The target was Armadillo repeat-containing protein 8 from rosids, possibly a single domain of it.

Target sequence: MPTSASTHRPEDLLTRLRSANADADAKLKALREVKNQIIGNRTKKLSYIKLGAVPAVVSVLAATADDCSSVLVQSAAALGSFACGFEAGVQAVLRAGAFPHLLRLLSNSNGKVVSQLI

Starting nanobody, numbered sequentially along the chain: QVQLVESGGGLVQAGDSLTLSCAASGRTSSIYVVGWFRQHPGKEREFVASIDWESGSTYYADSVKGRFTISRDDVKNMVYLQMNSLKPEDTAVYYCAAISLLRIFGLPRFALYWGQGTQVTVSS

Structure prediction before any mutation:
């Protein structure tokens, strides 16, 4: 069942990811929806990149406590989806400084799951 | 695509220094970051230090800041971990890890590689 276009607009999803006051559940839902929209869709990947989605996801990854594993895992999954088979996505993830944060995730209880998503 | 081999581990006394080496081979031009991890007996792996391949920016765990230094030699494709003021708590298997680009039928994806590890034992 499709939701209305206004609830899934890229700008609204990114506002939720950028919000300091958004709780973990709101961020998780936004991450899943961004990922759902970009999988297999290079036009959407490029549109989200131009809106600054990749730095926004890296900021969520960097700011999320180690015990909030669902948000961490979905952040890593979204970054992998941006980069999968897509040169502009690879460059966007690199330029956003994602790799120190991704590398550090490998050392916590999420490490097995995160390494499989990469 | 990328192979990592650690060396330089051994048995030392508390207060000693030791240098670990990580030799990278294969498609090393596609490496983005190299890091060191360690695994204490019965514990999960923990991050120690990393170096961004292009920028040379370094990152350290709080437990090693001021004592450990990561560096690289891009001609030899070597990454080093200089460990000073070693403590018994530094006893662990140390692993080198890298994130690089892999191409499958021309399509890019990230790839993670691990070395086999080198033992460091610090006696009191």
């Amino acid at each position: 069942m499709p939701t209305s276009a206004s609830t899934h607009r890229p700008e609204d999803l990114l506002t939720r990811l950028r919000s300091a006051n958004a709780d973990a559940d709101a961020k998780l839902k936004a991450l899943r929806e961004v990922k759902n929209q970009i999988i297999g869709n290079r036009t959407k990947k490029l549109s989200y990149i131009k809106l600054g989605a990749v730095p926004a996801v890296v900021s969520v990854l960097a700011a999320t406590a180690d015990d909030c594993s669902s948000v961490l895992v979905q952040s890593a999954a979204a970054l992998g989806s941006f980069a999968c088979g897509f040169e502009a996505g690879v460059q966007a993830v690199l330029r956003a400084g994602a790799f120190p944060h991704l590398l550090r995730l490998l050392s916590n209880s999420n490490g097995k799951v995160v390494s499989q998503l990469i | 695509q990328v192979q990592l081999v650690e060396s330089g581990g051994g048995l030392v006394q508390a207060g000693d220094s030791l240098t670990l080496s990580c030799a990278a081979s294969g498609r090393t031009s596609s490496i983005y970051v190299v890091g060191w991890f360690r695994q204490h007996p019965g514990k999960e792996r923990e991050f120690v230090a990393s170096i961004d391949w292009e920028s040379g920016s370094t990152y350290y765990a709080d437990s090693v800041k001021g004592r450990f230094t990561i560096s690289r030699d891009d001609v030899k494709n070597m990454v080093y971990l200089q460990m000073n003021s070693l403590k018994p708590e530094d006893t662990a298997v140390y692993y080198c890890a890298a994130i690089s680009l892999l191409r499958i039928f021309g399509l890019p994806r990230f790839a993670l590689y691990w070395g086999q590890g080198t033992q460091v034992t610090v006696s009191s």

Every structure and every change in binding described here was predicted by computation, and none was measured.

The first variant changed the binder's Ile99 to Arg, Leu101 to Met and Leu107 to Lys, all in CDR3, and scored far below the starting design. Ile99 had rested against the target's Phe99 and Leu103, Leu101 against its Val90, and Leu107 against its Gly85. The mutant could not be placed reliably on the target. Bringing positive charges to a largely nonpolar surface was a plausible cause, though the mutations were not tested separately. The starting design remained the current lead.

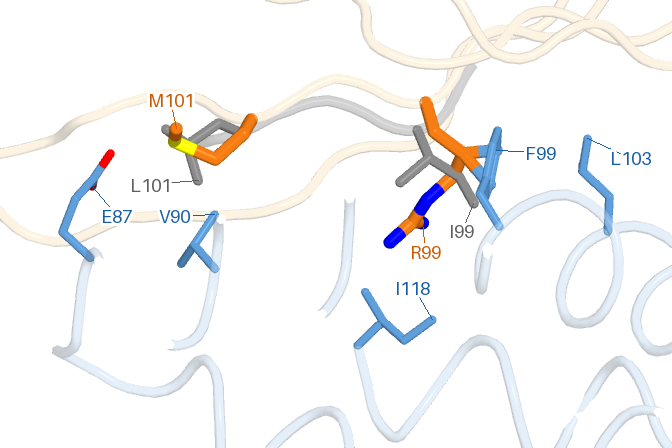
Ile99 to Arg and Leu101 to Met near the target's Val90, Phe99 and Leu103, with old side chains in gray, new ones in orange and target residues in blue. The close-ups each come from a single predicted structure, whose polar contacts are dashed; the text goes by what most predictions agree on, which may be fewer bonds.

Changing Leu101 to Ile in CDR3 gave a better predicted binder, which became the current lead. Both side chains touched the target's Val90, so the contacts alone did not explain the gain. Isoleucine has the same size and nonpolar character as leucine but branches closer to the backbone, which may have fitted this spot better or steadied the loop.

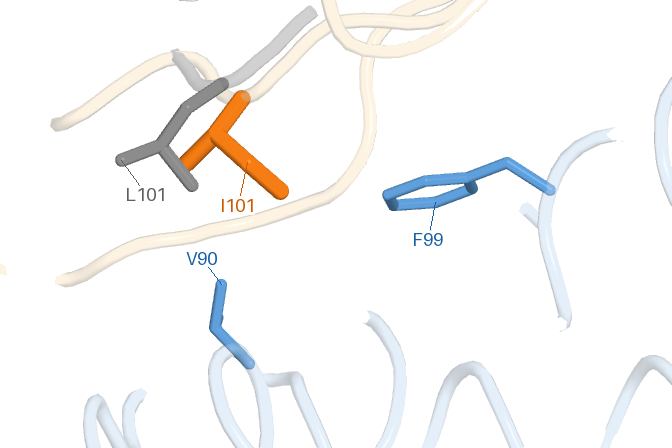
Leu101 to Ile, with the target's Val90 and Phe99.

With Gly35 to Met in CDR1, plus Ile99 to Tyr and Pro108 to Arg in CDR3, the modelled interface deteriorated sharply. Gly35 had only grazed the target's Leu103, while Ile99 had lain against its Phe99, Leu102 and Leu103. Pro108 had made a backbone-to-backbone hydrogen bond with the target's Gly85 and nestled against that residue, Phe86 and Val90. No dependable arrangement emerged for the new complex. All three replacements were larger, so crowding may have contributed.

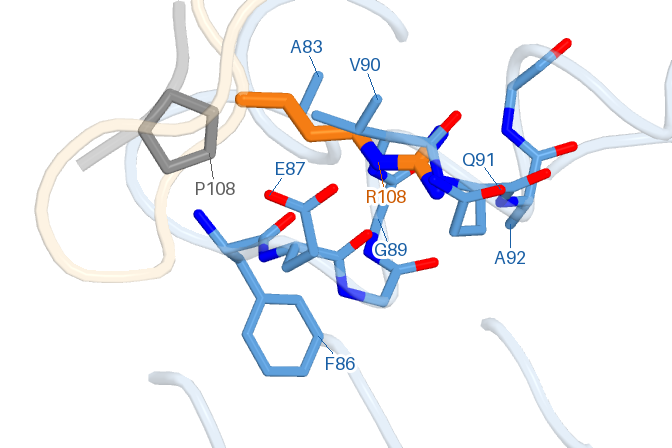
Pro108 to Arg, with the variant laid onto the earlier design's pose, near the target's Ala83, Phe86, Glu87 and Val90.

Val33 to Phe in CDR1, paired with Leu112 to Phe in CDR3, was far inferior by the score. Phe33 kept valine's contacts with the target's Phe99 and Leu103 and added Pro100. Phe112 stayed on the target's Leu106 but exchanged Ser115 for Ile118, and the binder's framework residue Phe47 lost touch with the target's Arg104. That loss suggested that the added bulk had shifted the binder, without showing which ring was responsible.

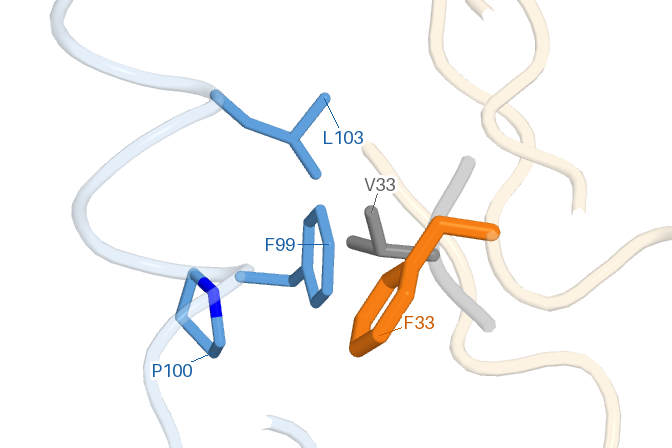
Val33 to Phe beside the target's Phe99, Pro100 and Leu103.

The next variant combined Tyr32 to Leu and Val34 to Phe in CDR1 with Phe110 to Met in CDR3, and was a much poorer predicted binder. Leu32 touched the target's Leu94 and Phe99 as tyrosine had, and position 34 only brushed the target's Leu103 in either form. Met110 retained contact with the target's Ala83, Phe99 and Ile118 but no longer reached Val93. A flexible chain may have filled this hydrophobic patch less well than a ring, although the CDR1 mutations could also have mattered.

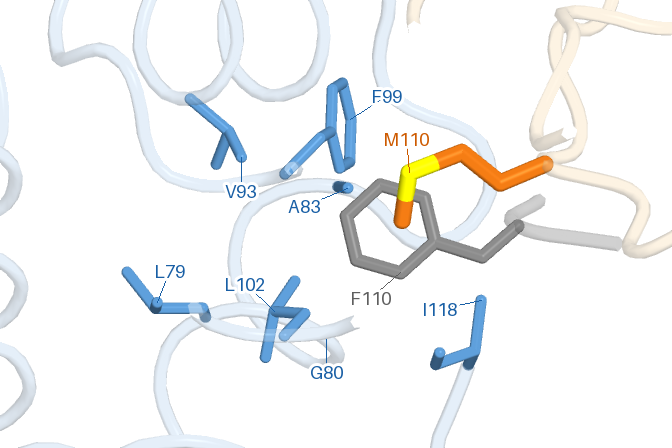
Phe110 to Met among the target's Ala83, Val93, Phe99 and Ile118.

Tyr32 to Asp and Val33 to His in CDR1, with Ala111 to Ser in CDR3, were expected to hurt binding greatly. Tyr32 and Val33 had together covered the target's Leu94, Phe99 and Leu103, whereas Ala111 had no consistent partner. The variant's position was too uncertain for new contacts to be read. Charged and polar groups probably suited this patch poorly, since they would shed water without gaining hydrogen bonds in return.

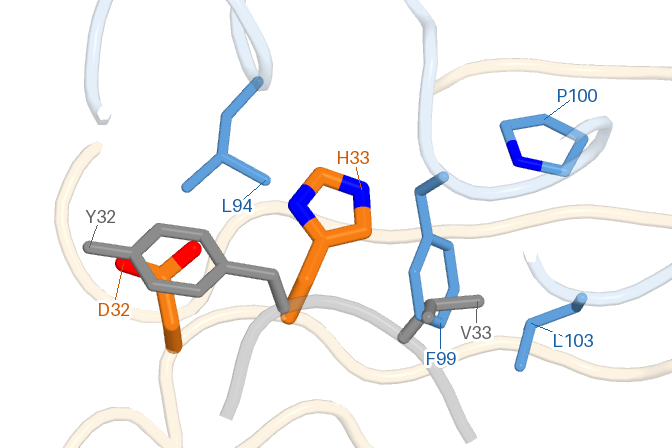
Tyr32 to Asp and Val33 to His, with the target's Leu94, Phe99, Pro100 and Leu103.

On its own, Val33 to Asn scored below the current lead. Valine had touched both Phe99 and Leu103 of the target, and asparagine kept only Phe99. As the two side chains are similar in size, the result suggested that a polar amide was a poorer match than a hydrocarbon for these helical target residues.

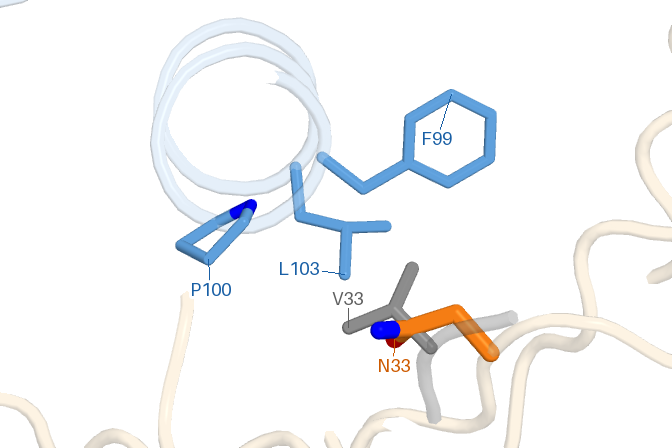
Val33 to Asn near the target's Phe99, Pro100 and Leu103.

When Tyr32 to Asp and Val33 to His were made as a pair, the modelled interface deteriorated severely. Asp32 held on to the target's Leu94 but lost Phe99. His33 kept the target's Phe99 and Leu103 and also reached Pro100, yet the extra contact did not rescue the variant. The pair was therefore enough for a large loss without Ala111 to Ser, consistent with a cost for placing polar groups against nonpolar ones.

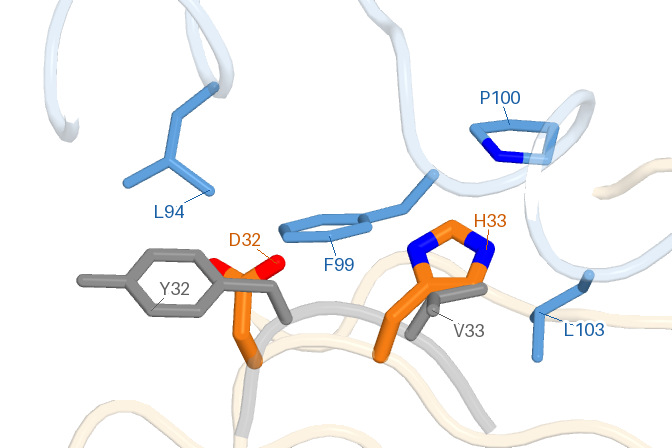
Tyr32 to Asp and Val33 to His beside the target's Leu94, Phe99, Pro100 and Leu103.

A CDR3 variant carrying Leu107 to Ile, Pro108 to Ala and Leu112 to Met scored far below the current lead. Ile107 made only glancing contact with the target's Gly85. Ala108 lost the backbone hydrogen bond to that glycine and merely skimmed the surface where proline had sat closely. Met112 kept the target's Leu106 and traded Ser115 for Ile118, while the binder's Ile99 came away from the target's Leu103. Proline's rigid ring may have both supplied contact and held the backbone in position for the hydrogen bond, but its effect was not isolated.

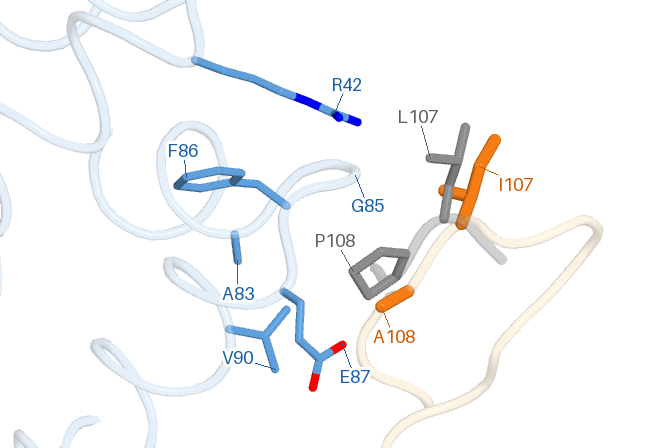
Leu107 to Ile and Pro108 to Ala, with the target's Gly85, Phe86, Glu87 and Val90.

Pro108 to Tyr together with Phe110 to Glu produced a much poorer predicted binder. These CDR3 mutations removed both the proline that met the target's loop at Gly85 and Phe86 and the ring that lay against its Ala83, Val93, Phe99 and Ile118. Modelling gave no trustworthy complex. A carboxylate would probably be costly to bury in that nonpolar site, and tyrosine may have changed the shape of the binder's loop.

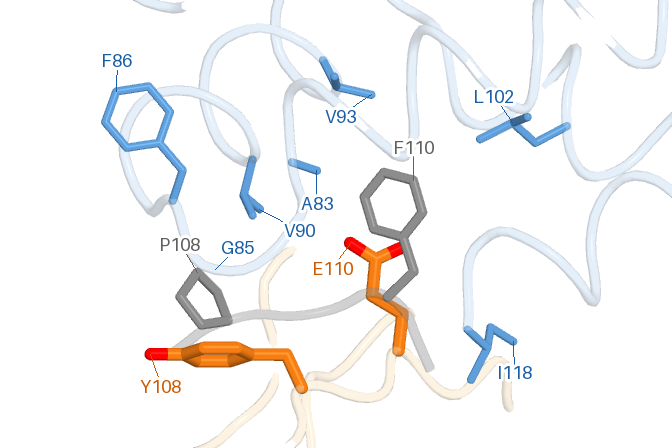
Pro108 to Tyr and Phe110 to Glu near the target's Ala83, Gly85, Phe86, Val90 and Val93.

With Tyr32 to Val in CDR1 and Ile99 to Val in CDR3, the modelled interface improved, and both mutations joined Ile101 in the current lead. Val32 kept the target's Leu94 but gave up Phe99. The binder's Val99 kept the target's Phe99 but gave up Leu102 and Leu103. The shrinking contacts did not account for the gain. Smaller side chains that were still nonpolar may have let the surfaces settle together more easily, and neither mutation could be credited alone.

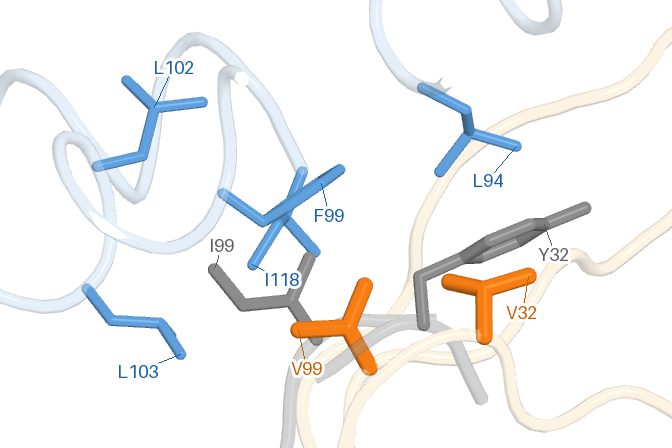
Tyr32 to Val and Ile99 to Val, with the target's Leu94, Phe99, Leu102 and Leu103.

Reverting Val32 to Tyr while changing Leu107 to Trp and Phe110 to Val was far inferior by the score. In the current lead, Val32 met the target's Leu94, Leu107 met its Gly85, and Phe110 spanned its Ala83, Val90, Val93, Leu94 and Phe99. The variant had no well-defined placement. Valine was probably too short to cover the same area as the ring at position 110, though the bulkier residues at 32 and 107 may have shared the blame.

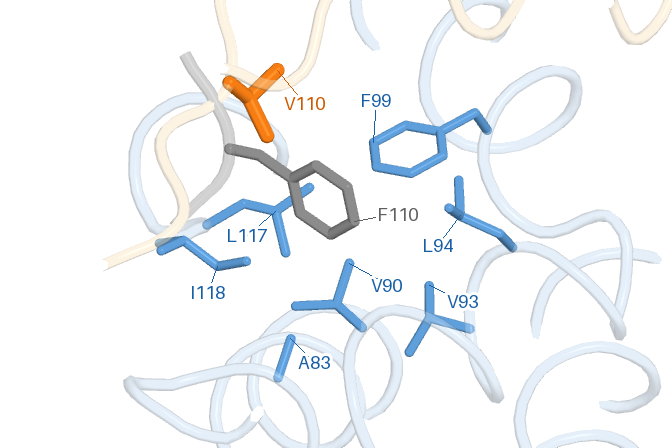
Phe110 to Val among the target's Ala83, Val90, Val93, Leu94 and Phe99.

The single CDR3 mutation Ala111 to Tyr was expected to hurt binding. Neither residue made lasting contact with the target, and the changes appeared elsewhere. The binder's Val32 gained the target's Phe99, and Val33 gained its Pro100 and Leu103. However, Tyr59 in CDR2 lost the target's Pro100, and Pro108 lost both its hydrogen bond to the target's Gly85 and its contact with Phe86. The large side chain seemed to act indirectly, shifting the binder toward CDR1 contacts at the expense of its hold on the target's loop.

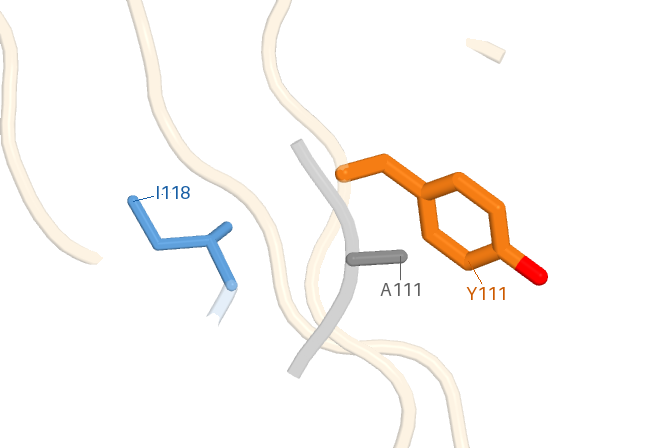
Ala111 to Tyr, with the target's Ile118.

A variant with Val33 to Phe in CDR1, Ser55 to Thr in CDR2 and Arg103 to Tyr in CDR3 scored above the current lead and replaced it. Val33 had by then touched only the target's Phe99, whereas Phe33 also covered Pro100 and Leu103. Tyr103 made a hydrogen bond to the target's Glu87 in place of arginine's salt bridge, and position 55 had no regular partner before or after. Wider nonpolar coverage was a plausible source of the gain, though unproven. Phe33 had earlier been part of a large loss, so its value may have depended on keeping Leu112, on the valines at 32 and 99, or on the accompanying mutations.

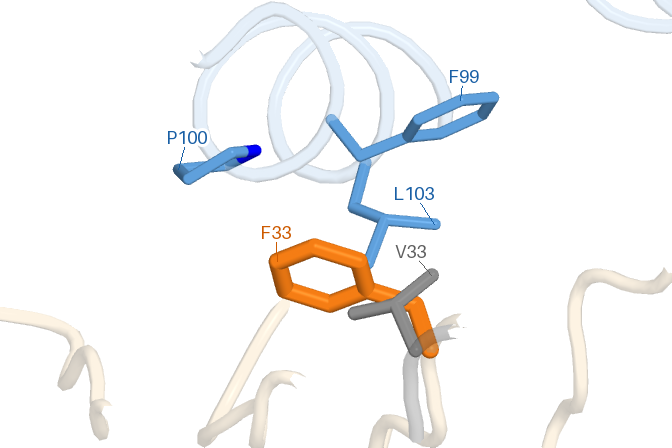
Val33 to Phe, with the target's Phe99, Pro100 and Leu103.

Changing Val99 to Arg, Pro108 to Val and Arg109 to Phe in CDR3 made a far poorer predicted binder. Val99 had leaned on the target's Phe99, and Arg109 had scarcely reached its Ile118. Pro108 had hydrogen-bonded to the target's Gly85 and also touched Phe86, Glu87 and Val90. No reliable model of the new contacts was obtained. The result echoed earlier variants that put a charge at position 99 or removed the proline, and either change could have contributed.

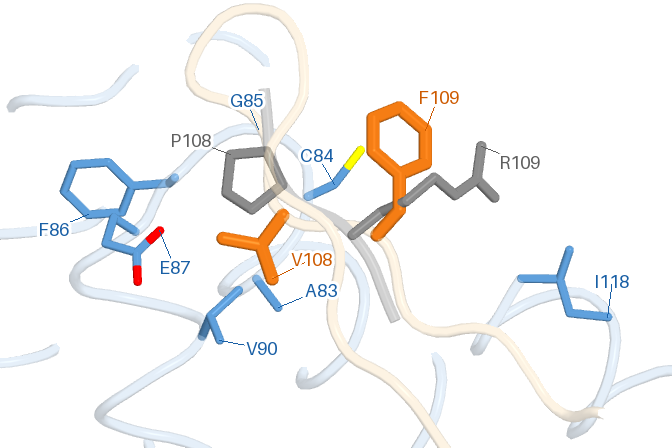
Pro108 to Val and Arg109 to Phe, with the variant laid onto the earlier design's pose, near the target's Gly85, Phe86, Val90 and Ile118.

Phe33 to His in CDR1 with Ala111 to Tyr in CDR3 was inferior by the score. His33 retained the target's Phe99 and Pro100 but lost Leu103. Tyr111 again found no stable partner, and the binder's neighbouring Leu112 parted from the target's Leu106. The smaller, more polar ring may have covered the patch less well, but Ala111 to Tyr had already scored poorly alone and might have explained the drop.

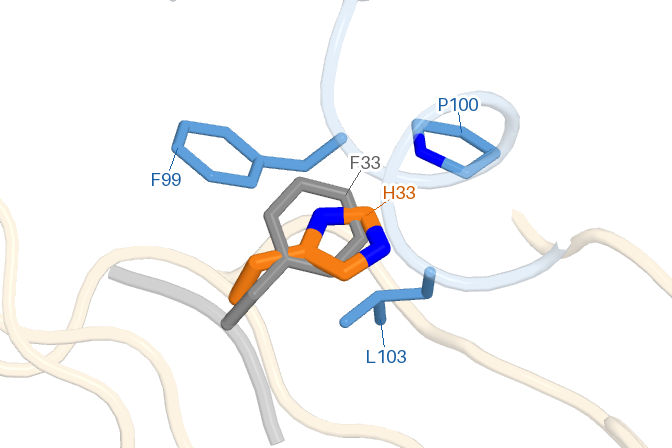
Phe33 to His beside the target's Phe99, Pro100 and Leu103.

Phe33 to Asp in CDR1, combined with Ile101 to Leu and Arg109 to Ser in CDR3, scored far below the current lead. The binder took up a different position on the target. Asp33 formed a salt bridge with the target's Lys35, leaving behind Phe99, Pro100 and Leu103. Leu101 met the target's Val73 and Ala76 instead of Val90, and Ser109 lost arginine's faint contact with the target's Ile118. A charge at position 33 may have disfavoured the original site, and the new salt bridge evidently did not compensate.

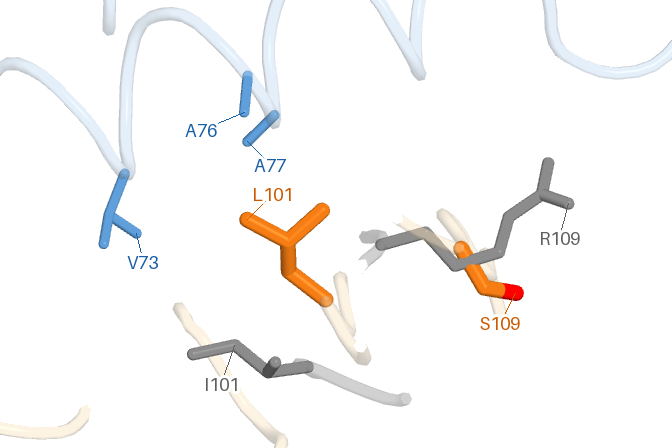
Ile101 to Leu and Arg109 to Ser, with the old binder laid onto the new pose, near the target's Val73, Ala76 and Ala77.

The best design overall carried Tyr32 to Val, Val33 to Phe, Ser55 to Thr, Ile99 to Val, Leu101 to Ile and Arg103 to Tyr. It scored far above the starting nanobody, and its interface was predicted with confidence.

Final sequence: QVQLVESGGGLVQAGDSLTLSCAASGRTSSIVFVGWFRQHPGKEREFVASIDWETGSTYYADSVKGRFTISRDDVKNMVYLQMNSLKPEDTAVYYCAAVSILYIFGLPRFALYWGQGTQVTVSS

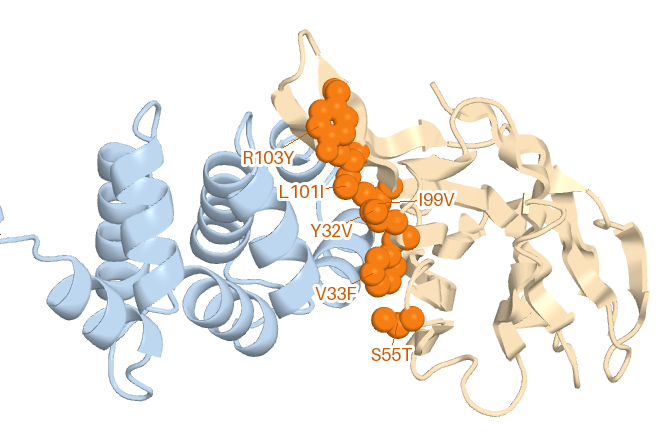
The whole final complex, with the target in pale blue, the binder in pale orange and the side chains that differ from the start as orange spheres.

The predictions favoured a mostly nonpolar binder surface over the target's helices. In CDR1, that meant a compact Val32 on the target's Leu94 and, in the final background, an aromatic Phe33 across its Phe99, Pro100 and Leu103. In CDR3, they favoured branched aliphatic residues at 99 and 101, against the target's Phe99 and Val90, and a hydrogen-bond donor at 103 for its Glu87. Pro108 held the target's loop at Gly85, and Phe110 covered the patch around its Val93. Every variant that replaced either scored far lower, although each also carried other mutations. The binder's Phe37, Phe47, Tyr59, Leu112 and Trp114 completed the interface along the target's Pro100 to Ser107.

The predictions disfavoured variants with charged or polar side chains at binder positions 32, 33, 99 or 110, and those with bulky rings at 111 or 112. Added contacts did not reliably improve predicted binding, particularly when existing ones were lost elsewhere.